# Reading a minibinder interface, mutation by mutation

The starting design was a 70-residue helical minibinder, modelled against a response regulator transcription factor from cyanobacteria (Cyanophyceae), possibly a single domain of that protein.

Target sequence: MNDIQTILVESEEKTRIALRVALRSQPGIEVASEATNGTTGLVLLESIDVDVAIVDAHLPDMSIREFIQQMHDLQIEATVKPSRLLILLDPNEPAIIVQTLAMHVEGYCLKNASVEQMAAAIRQIDAGNSYIDLGIAKHLLSV

Starting binder: MSIDELLEEVIELLEILMGEISPEQTQRLRDFFESYADEEEAEEVLENLIYLLRKKAEQAAREAEEEEEQ

Here is the predicted structure of the unmutated complex.
């Protein structure tokens, strides 16, 4: 069984390093490459066979809506293997959470979820399932 | 389905998954989505939540059944 190939799109250095280390410790998961912004993330998706792209909804150079649209445009061209998305959400940014939930993506997870929860999400998404971190629902109840 | 009907379904699913939800919490959620400026977007969010929460509830039910069989 081959490792699940992922990329990590995360602009904040401390978060990106922590996630890389934690995810690489998980059996069957590989972090093949990283990007610090949406544009570079899209270049990676065009160049590398990625099973699950792990993308922070808060990108410095584009909205998450723009990222998702451009990723889908790449898939329509049929020159790149389809990748699935796990979107990382900041509980302190509820407007972004709601806007992102309106999009059709495979998975949603809080950025502060445990590595075990993120790995479970990645494995579910790779298997063809959708995933939601219940912490997101709990946060919506406190709006 | 109307925003009201979608919200009722979401709240029901959240009670199944997370336990009792206070009337204050449910009213704040209703107020939020009923006042949301983009009504089509609000419906899309609620429909996606229903889909995702149903999947979560189905998984929880399967896990409970498997534990009982052991």
């Amino acid at each position: 069984m081959n490792d699940i190939q992922t990329i990590l799109v995360e602009s904040e250095e401390k978060t990106r390093i922590a996630l890389r280390v934690a995810l690489r410790s998980q059996p069957g998961i590989e972090v093949a490459s990283e990007a610090t912004n949406g544009t570079t993330g899209l270049v990676l998706l065009e160049s590398i066979d990625v099973d699950v792209a792990i993308v922070d909804a808060h990108l410095p150079d584009m909205s998450i809506r723009e990222f998702i649209q451009q990723m889908h445009d790449l898939q329509i061209e049929a020159t790149v293997k389809p990748s699935r998305l796990l979107i990382l959400l900041d509980p302190n940014e509820p407007a972004i959470i709601v806007q992102t939930l309106a999009m059709h993506v495979e998975g949603y997870c809080l950025k502060n979820a445990s590595v075990e929860q993120m790995a479970a999400a990645i494995r579910q998404i790779d298997a063809g399932n959708s995933y939601i971190d219940l912490g997101i629902a709990k946060h919506l109840l406190s709006v | 389905m109307s925003i009201d009907e979608l919200l009722e379904e979401v709240i029901e699913l959240l009670e199944i998954l997370m336990g009792e939800i206070s009337p204050e919490q449910t009213q704040r959620l209703r107020d939020f989505f009923e006042s949301y400026a983009d009504e089509e977007e609000a419906e899309e969010v609620l429909e996606n939540l229903i889909y995702l929460l149903r999947k979560k509830a189905e998984q929880a039910a399967r896990e409970a059944e498997e534990e009982e069989e052991q």

The binder's first helix and following loop laid L14, L17, M18 and I21 against target L134, K138 and L141. From its second helix, L29, F32 and Y36 covered target V98, L140 and V143. Its third helix set V45, L49 and L52 against target V98, L101, A102, Y108 and I132, with hydrogen bonds from N48, Y51 and K56.

All structures and binding outcomes here were computed from predicted interfaces, and none was measured. Each round mutated the baseline, the best design up to that point. Below, positions up to 70 belong to the binder and higher ones to the target.

## Round 1: E44->I

Introduced into the third helix, E44->I was a neutral change for predicted binding. The glutamate had only grazed target L101 and A102, while isoleucine packed against A102. That extra hydrophobic contact apparently counted for little, and E44 stayed.

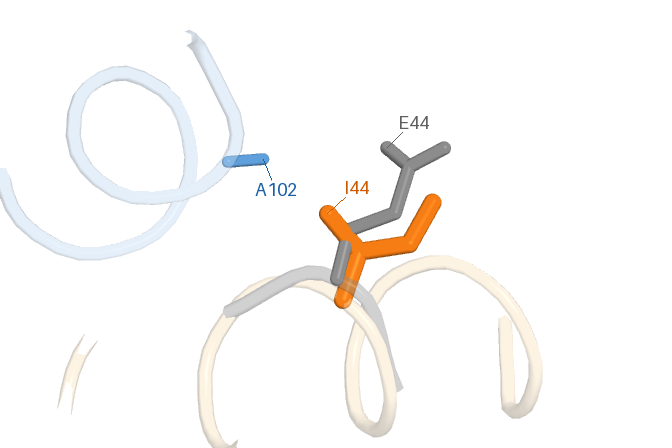
E44->I beside target A102, with the old side chain gray, the new one orange and the target's residues blue. Each close-up shows one of several predicted models, with close polar atoms joined by dashes; only those that persist from model to model count as bonds in the text.

## Round 2: R28->D

With R28->D in the second helix, the design was predicted to bind far more loosely than the baseline. Arginine had only brushed target L141 and V143, yet the aspartate variant had no reliable docked position. Such light contacts do not explain so large a loss.

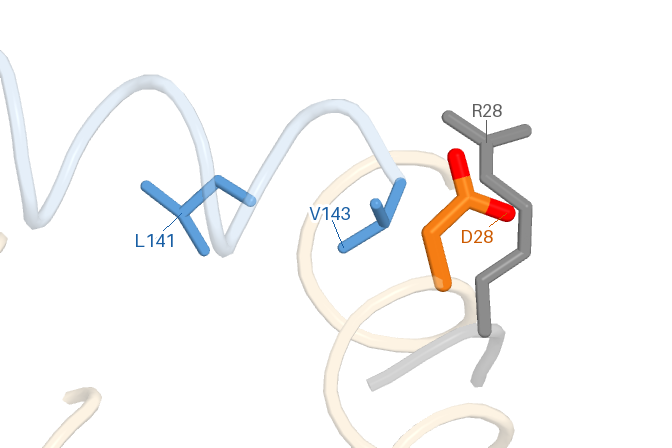
R28->D near target L141 and V143.

## Round 3: L29->E

The predicted effect of L29->E was much weaker binding. This second-helix leucine had rested on target L140, and with glutamate the binder could not be placed with confidence. Burying a carboxylate against a leucine costs it its water, a plausible reason for the loss.

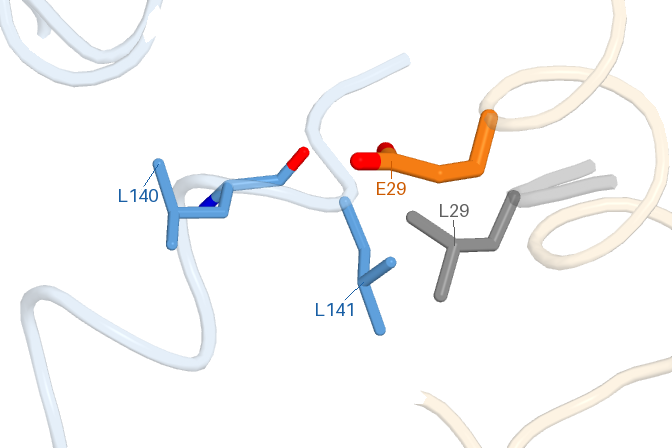
L29->E with target L140 and L141.

## Round 4: Q59->E

The modelled grip of the Q59->E variant loosened. Late in the third helix, both side chains made only glancing contact with target Q124, so the contacts offer no explanation. The two are nearly the same shape, which points to the new negative charge or the lost amide hydrogen-bond donor.

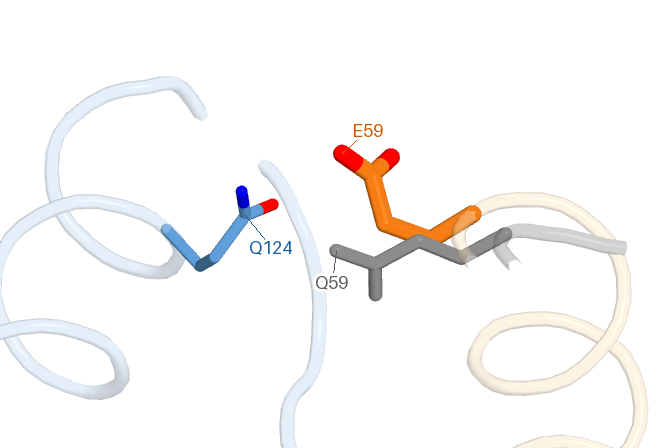
Q59->E next to target Q124.

## Round 5: L49->K

For L49->K, predicted affinity fell far below the baseline. Leucine had packed from the third helix onto target L101, and the lysine variant yielded no trustworthy complex. Lysine probably suited this greasy spot in neither shape nor charge.

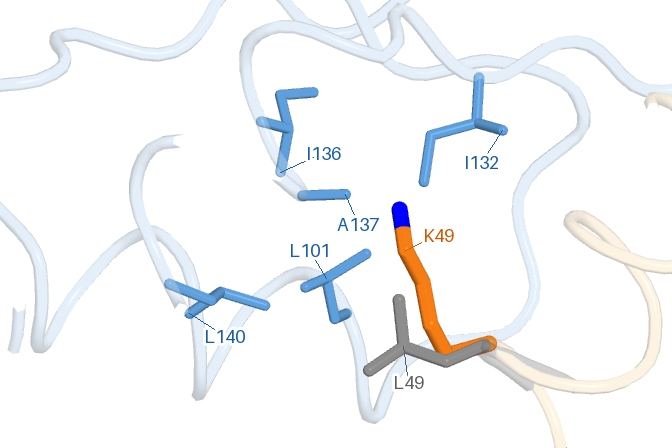
L49->K, with the variant laid onto the earlier design's pose, near target L101, I132 and L140.

## Round 6: R28->Y

R28->Y was a large setback for predicted binding. As with aspartate, arginine's faint contact with target L141 and V143 gave way to an uncertain docking. Since a small acid and a large aromatic both fared badly, arginine's flexible reach or positive charge may have mattered, although the contacts cannot say which.

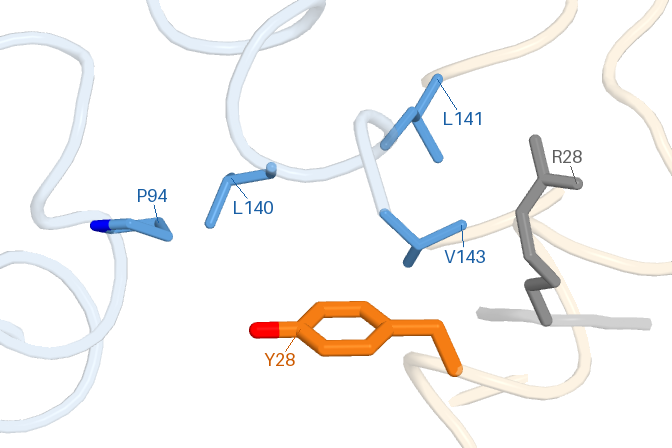
R28->Y among target P94, L140, L141 and V143.

## Round 7: I21->R

The I21->R design came out as a much looser binder in the prediction. From the loop between the first two helices, isoleucine had leaned on target L141, whereas arginine left the binder without a convincing pose. A long, charged side chain was presumably a poor cover for that leucine.

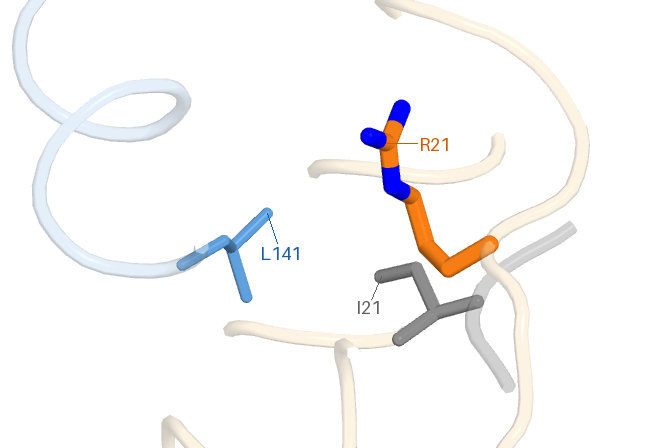
I21->R beside target L141.

## Round 8: L49->V

L49->V was expected to weaken binding sharply. Where leucine had met target L101, valine left the placement of the binder unresolved. Hydrophobicity alone therefore seemed insufficient: valine is shorter, and its early branching is less comfortable in a helix.

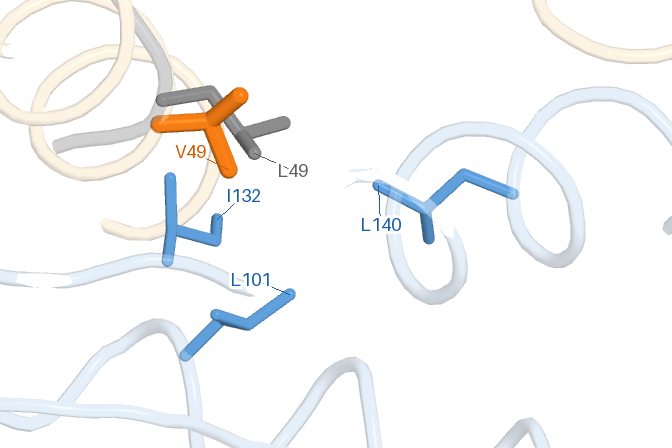
L49->V with target L101, I132 and L140.

## Round 9: L14->V

With L14->V in the first helix, the predicted hold on the target slackened. Leucine had packed against target L141, but valine scarcely reached it or A137. Binder M18 picked up a contact with target L134, which apparently did not make up for the shorter side chain.

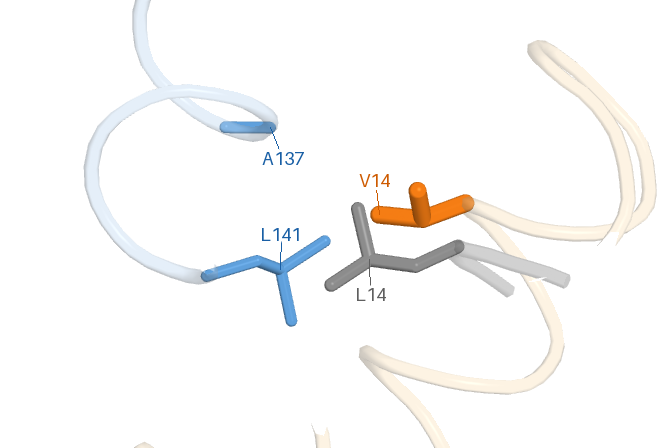
L14->V facing target A137 and L141.

## Round 10: K56->R

K56->R raised computed affinity above the baseline. In the third helix, lysine had hydrogen-bonded to the backbone of target I132 and packed on L134. Arginine kept both interactions and added packing and a hydrogen bond with target Y131. Nearby, binder Q59 now packed against target Q124 and hydrogen-bonded to it.

Arginine's broad, flat guanidinium group can donate hydrogen bonds in several directions, which probably let it engage the tyrosine and the backbone together. This design became the baseline.

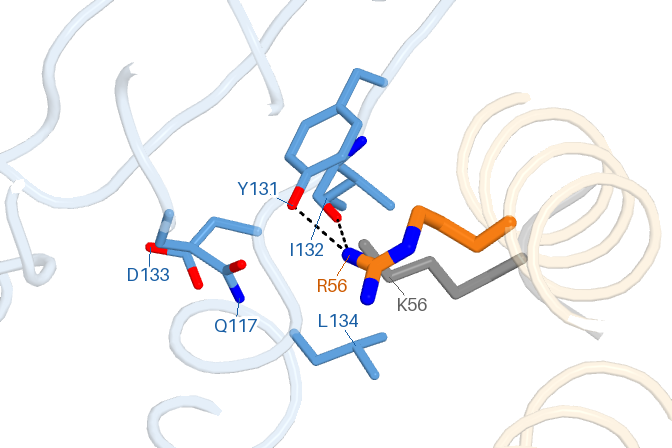
K56->R alongside target Y131, I132, D133 and L134.

## Round 11: L49->A

Introduced into the new baseline, L49->A was a severe setback for predicted binding. Leucine had lain against target L101, and with alanine no dependable complex emerged. Alanine favors helices, so helix propensity could not explain every loss here. Together, lysine, valine and alanine suggested a need for leucine's nonpolar bulk, perhaps for the binder's own core as well.

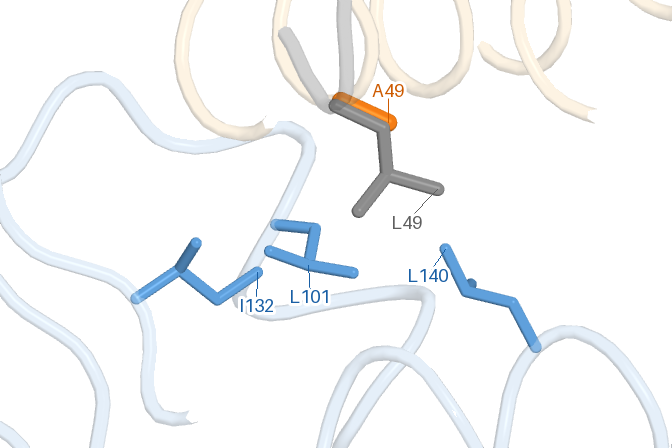
L49->A near target L101, I132 and L140.

## Round 12: E44->R

The E44->R design was predicted to bind about as tightly as the baseline. By now, E44 packed on target A102 and H104 and hydrogen-bonded to H104, while arginine merely skimmed L101 and A102. Binder E41 gained contact with A102, and binder N48 lost its packing on H104. With acidic, basic and hydrophobic residues all faring alike, the position looked permissive, and E44 was kept.

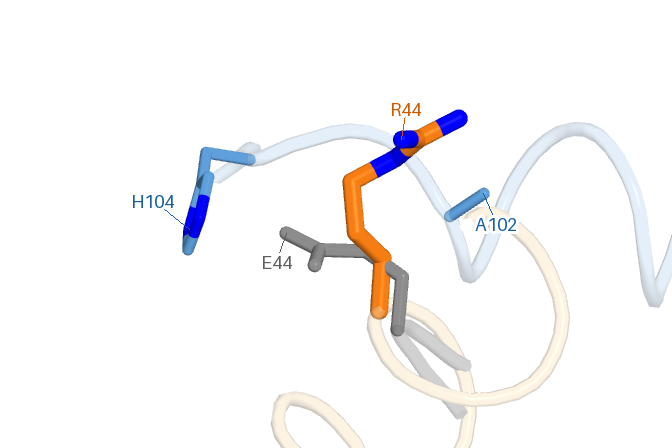
E44->R beside target A102 and H104.

## Round 13: Q59->D

The computed effect of Q59->D was weaker binding. Glutamine had been packing on target Q124 and hydrogen-bonding to it, but aspartate made no lasting contact with the target. Shorter reach may have contributed, though the full-length glutamate had also lost ground, suggesting that a neutral amide suited this site better than an acid.

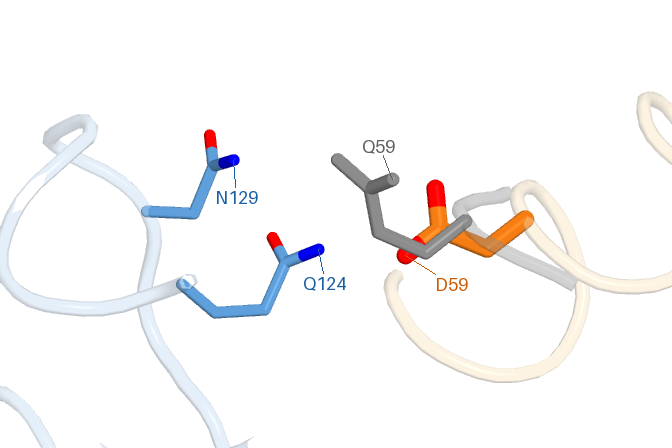
Q59->D with target Q124 and N129.

## Round 14: N48->D

The modelled grip of the N48->D variant loosened drastically. From the third helix, asparagine had hydrogen-bonded to the backbone of target L101 and to Y108, while packing on H104. The aspartate variant had no credible binding pose. Aspartate has a similar shape but lacks the amide NH2, so it probably could not satisfy the backbone carbonyl.

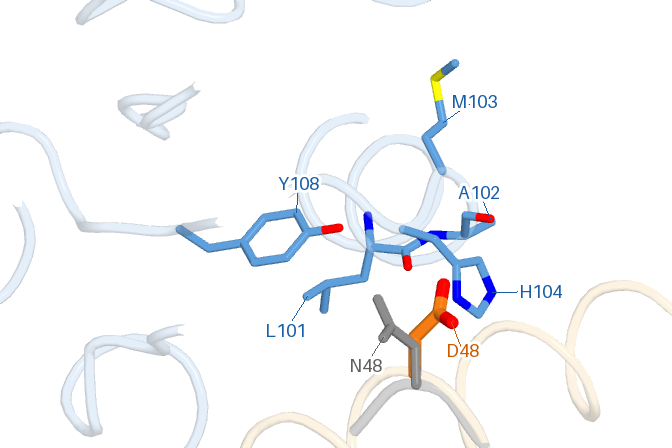
N48->D, with the variant laid onto the earlier design's pose, near target L101, H104 and Y108.

## Round 15: N48->Y

For N48->Y, predicted affinity dropped well below the baseline. Tyrosine packed on target L101, H104 and V105 and hydrogen-bonded to the backbone of the latter two, but asparagine's bonds to L101 and Y108 were gone. Binder M18, F33 and L49 gained packing on target A137, V98 and L140, respectively, while R56 lost its hold on Y131 and the I132 backbone.

The bulky ring seemed to have shifted the binder, and the new contacts did not repay the lost ones. Both replacements pointed to the value of a small amide here.

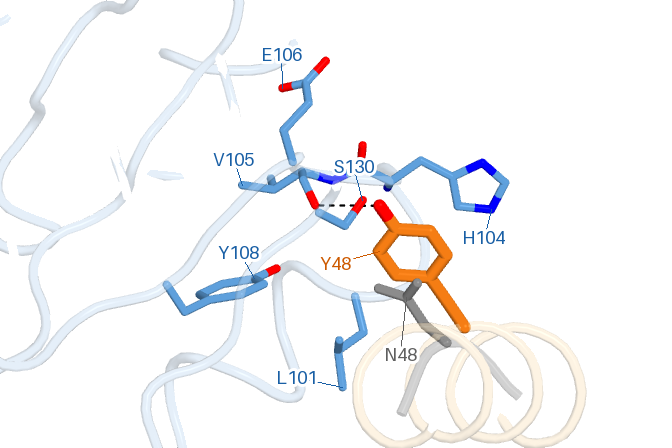
N48->Y among target L101, H104, V105 and Y108.

## Round 16: Q25->E

Q25->E, early in the second helix, was neutral for predicted binding. Glutamine and glutamate both packed against target L141, probably through their shared methylene groups, leaving the polar tip free to face water. The baseline kept Q25.

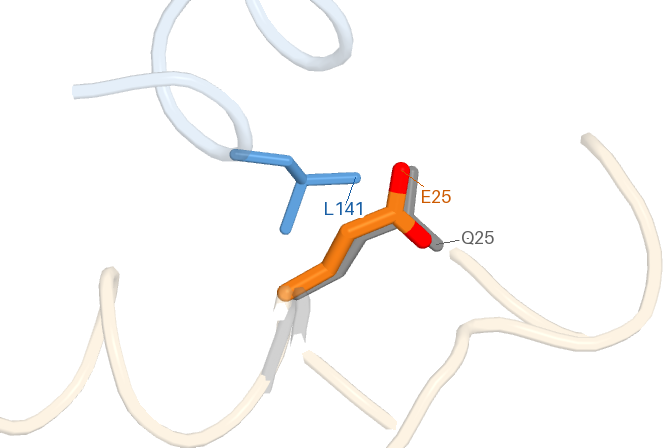
Q25->E against target L141.

## Round 17: V45->T

The V45->T design was computed to be a far looser binder. This third-helix valine had nestled among target V98, L101 and A102, and with threonine the docking became uncertain. The swap trades a methyl for a hydroxyl at almost constant size, so polarity within a hydrophobic patch was the likely problem.

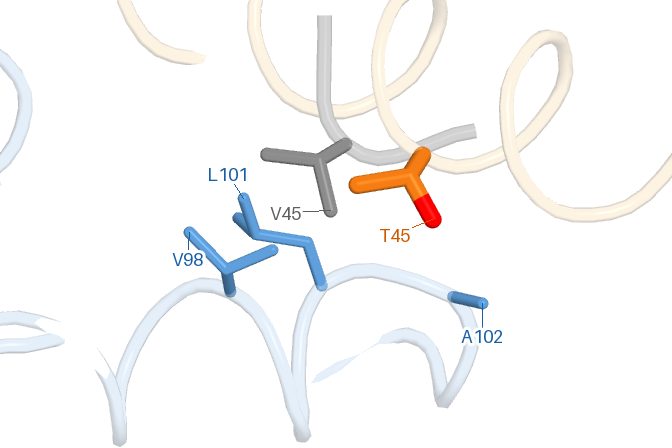
V45->T with target V98, L101 and A102.

## Round 18: K55->Q

K55->Q was expected to make binding neither stronger nor weaker. Lysine had just touched target S130 from the third helix, and glutamine was similarly tentative with N129 and S130. Binder E41 gained packing on target A102, to no evident benefit. The charge at this peripheral site seemed dispensable, and the mutation was not carried forward.

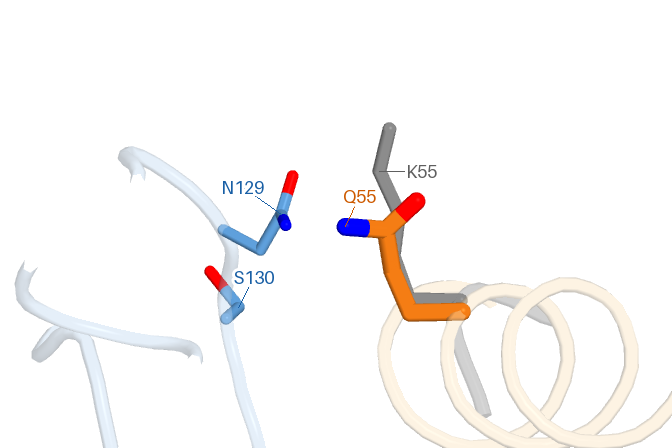
K55->Q near target N129 and S130.

## Round 19: Y36->N

With Y36->N, the predicted grip on the target tightened greatly. At the end of the second helix, tyrosine had packed on target V98, whereas asparagine rested on P94. Binder R28 also gained packing against target L141, S142 and V143.

Removing the large ring may have let the second helix settle more closely along the target. Asparagine also sits well at helix ends, though the contacts cannot separate these explanations. This design became the baseline.

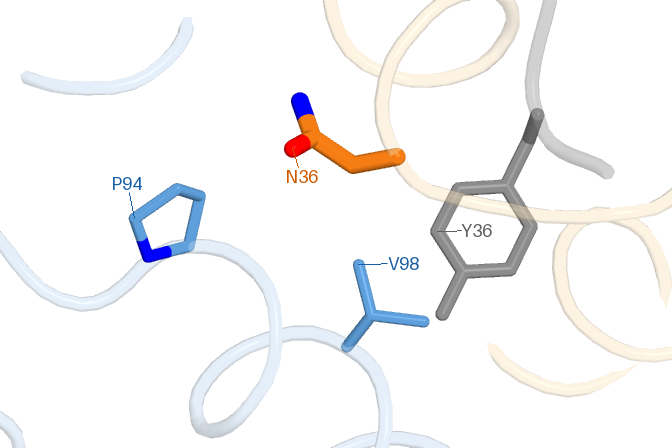
Y36->N, with the old binder laid onto the new pose, beside target P94 and V98.

## The resulting design

The best design overall carried K56->R + Y36->N. It was predicted to bind far better than the starting design, with a confidently modelled interface.

Final binder: MSIDELLEEVIELLEILMGEISPEQTQRLRDFFESNADEEEAEEVLENLIYLLRKRAEQAAREAEEEEEQ

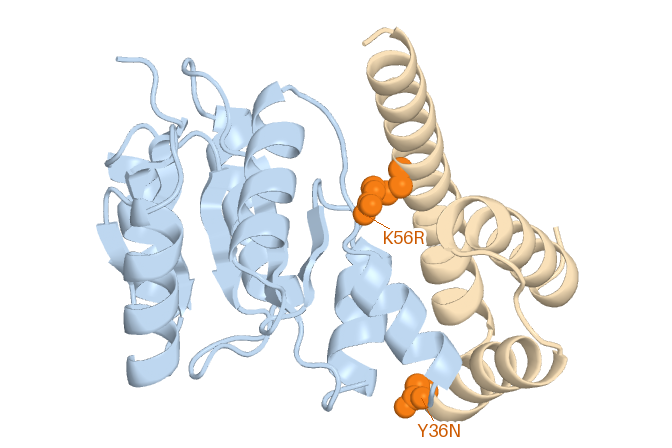
The whole final complex, with the target pale blue, the binder pale orange and the side chains that differ from the start as orange spheres.

## What this target wants from a binder

The predictions favored close nonpolar packing on two target patches. Binder V45 covered V98, L101 and A102, while L14, I21 and L29 gathered around L140 and L141. Leucine was also favored at 49, although it was not among the final model's direct contacts. Binder L17, M18, F32, Y51 and L52 contributed contacts but were never varied.

Around those patches, the predictions favored specific polar side chains: a small amide at 48 for the target's L101 backbone and Y108, arginine at 56 for Y131 and the I132 backbone, and glutamine at 59 facing Q124. They also preferred arginine at 28, near the target's C-terminus, and asparagine over tyrosine at 36, beside P94. Positions 25, 44 and 55 tolerated the replacements tried.

The models argued against charge at 21, 29 or 49, a hydroxyl at 45, shorter side chains at 14 or 49, acids at 28, 48 or 59, and tyrosine at 28 or 48.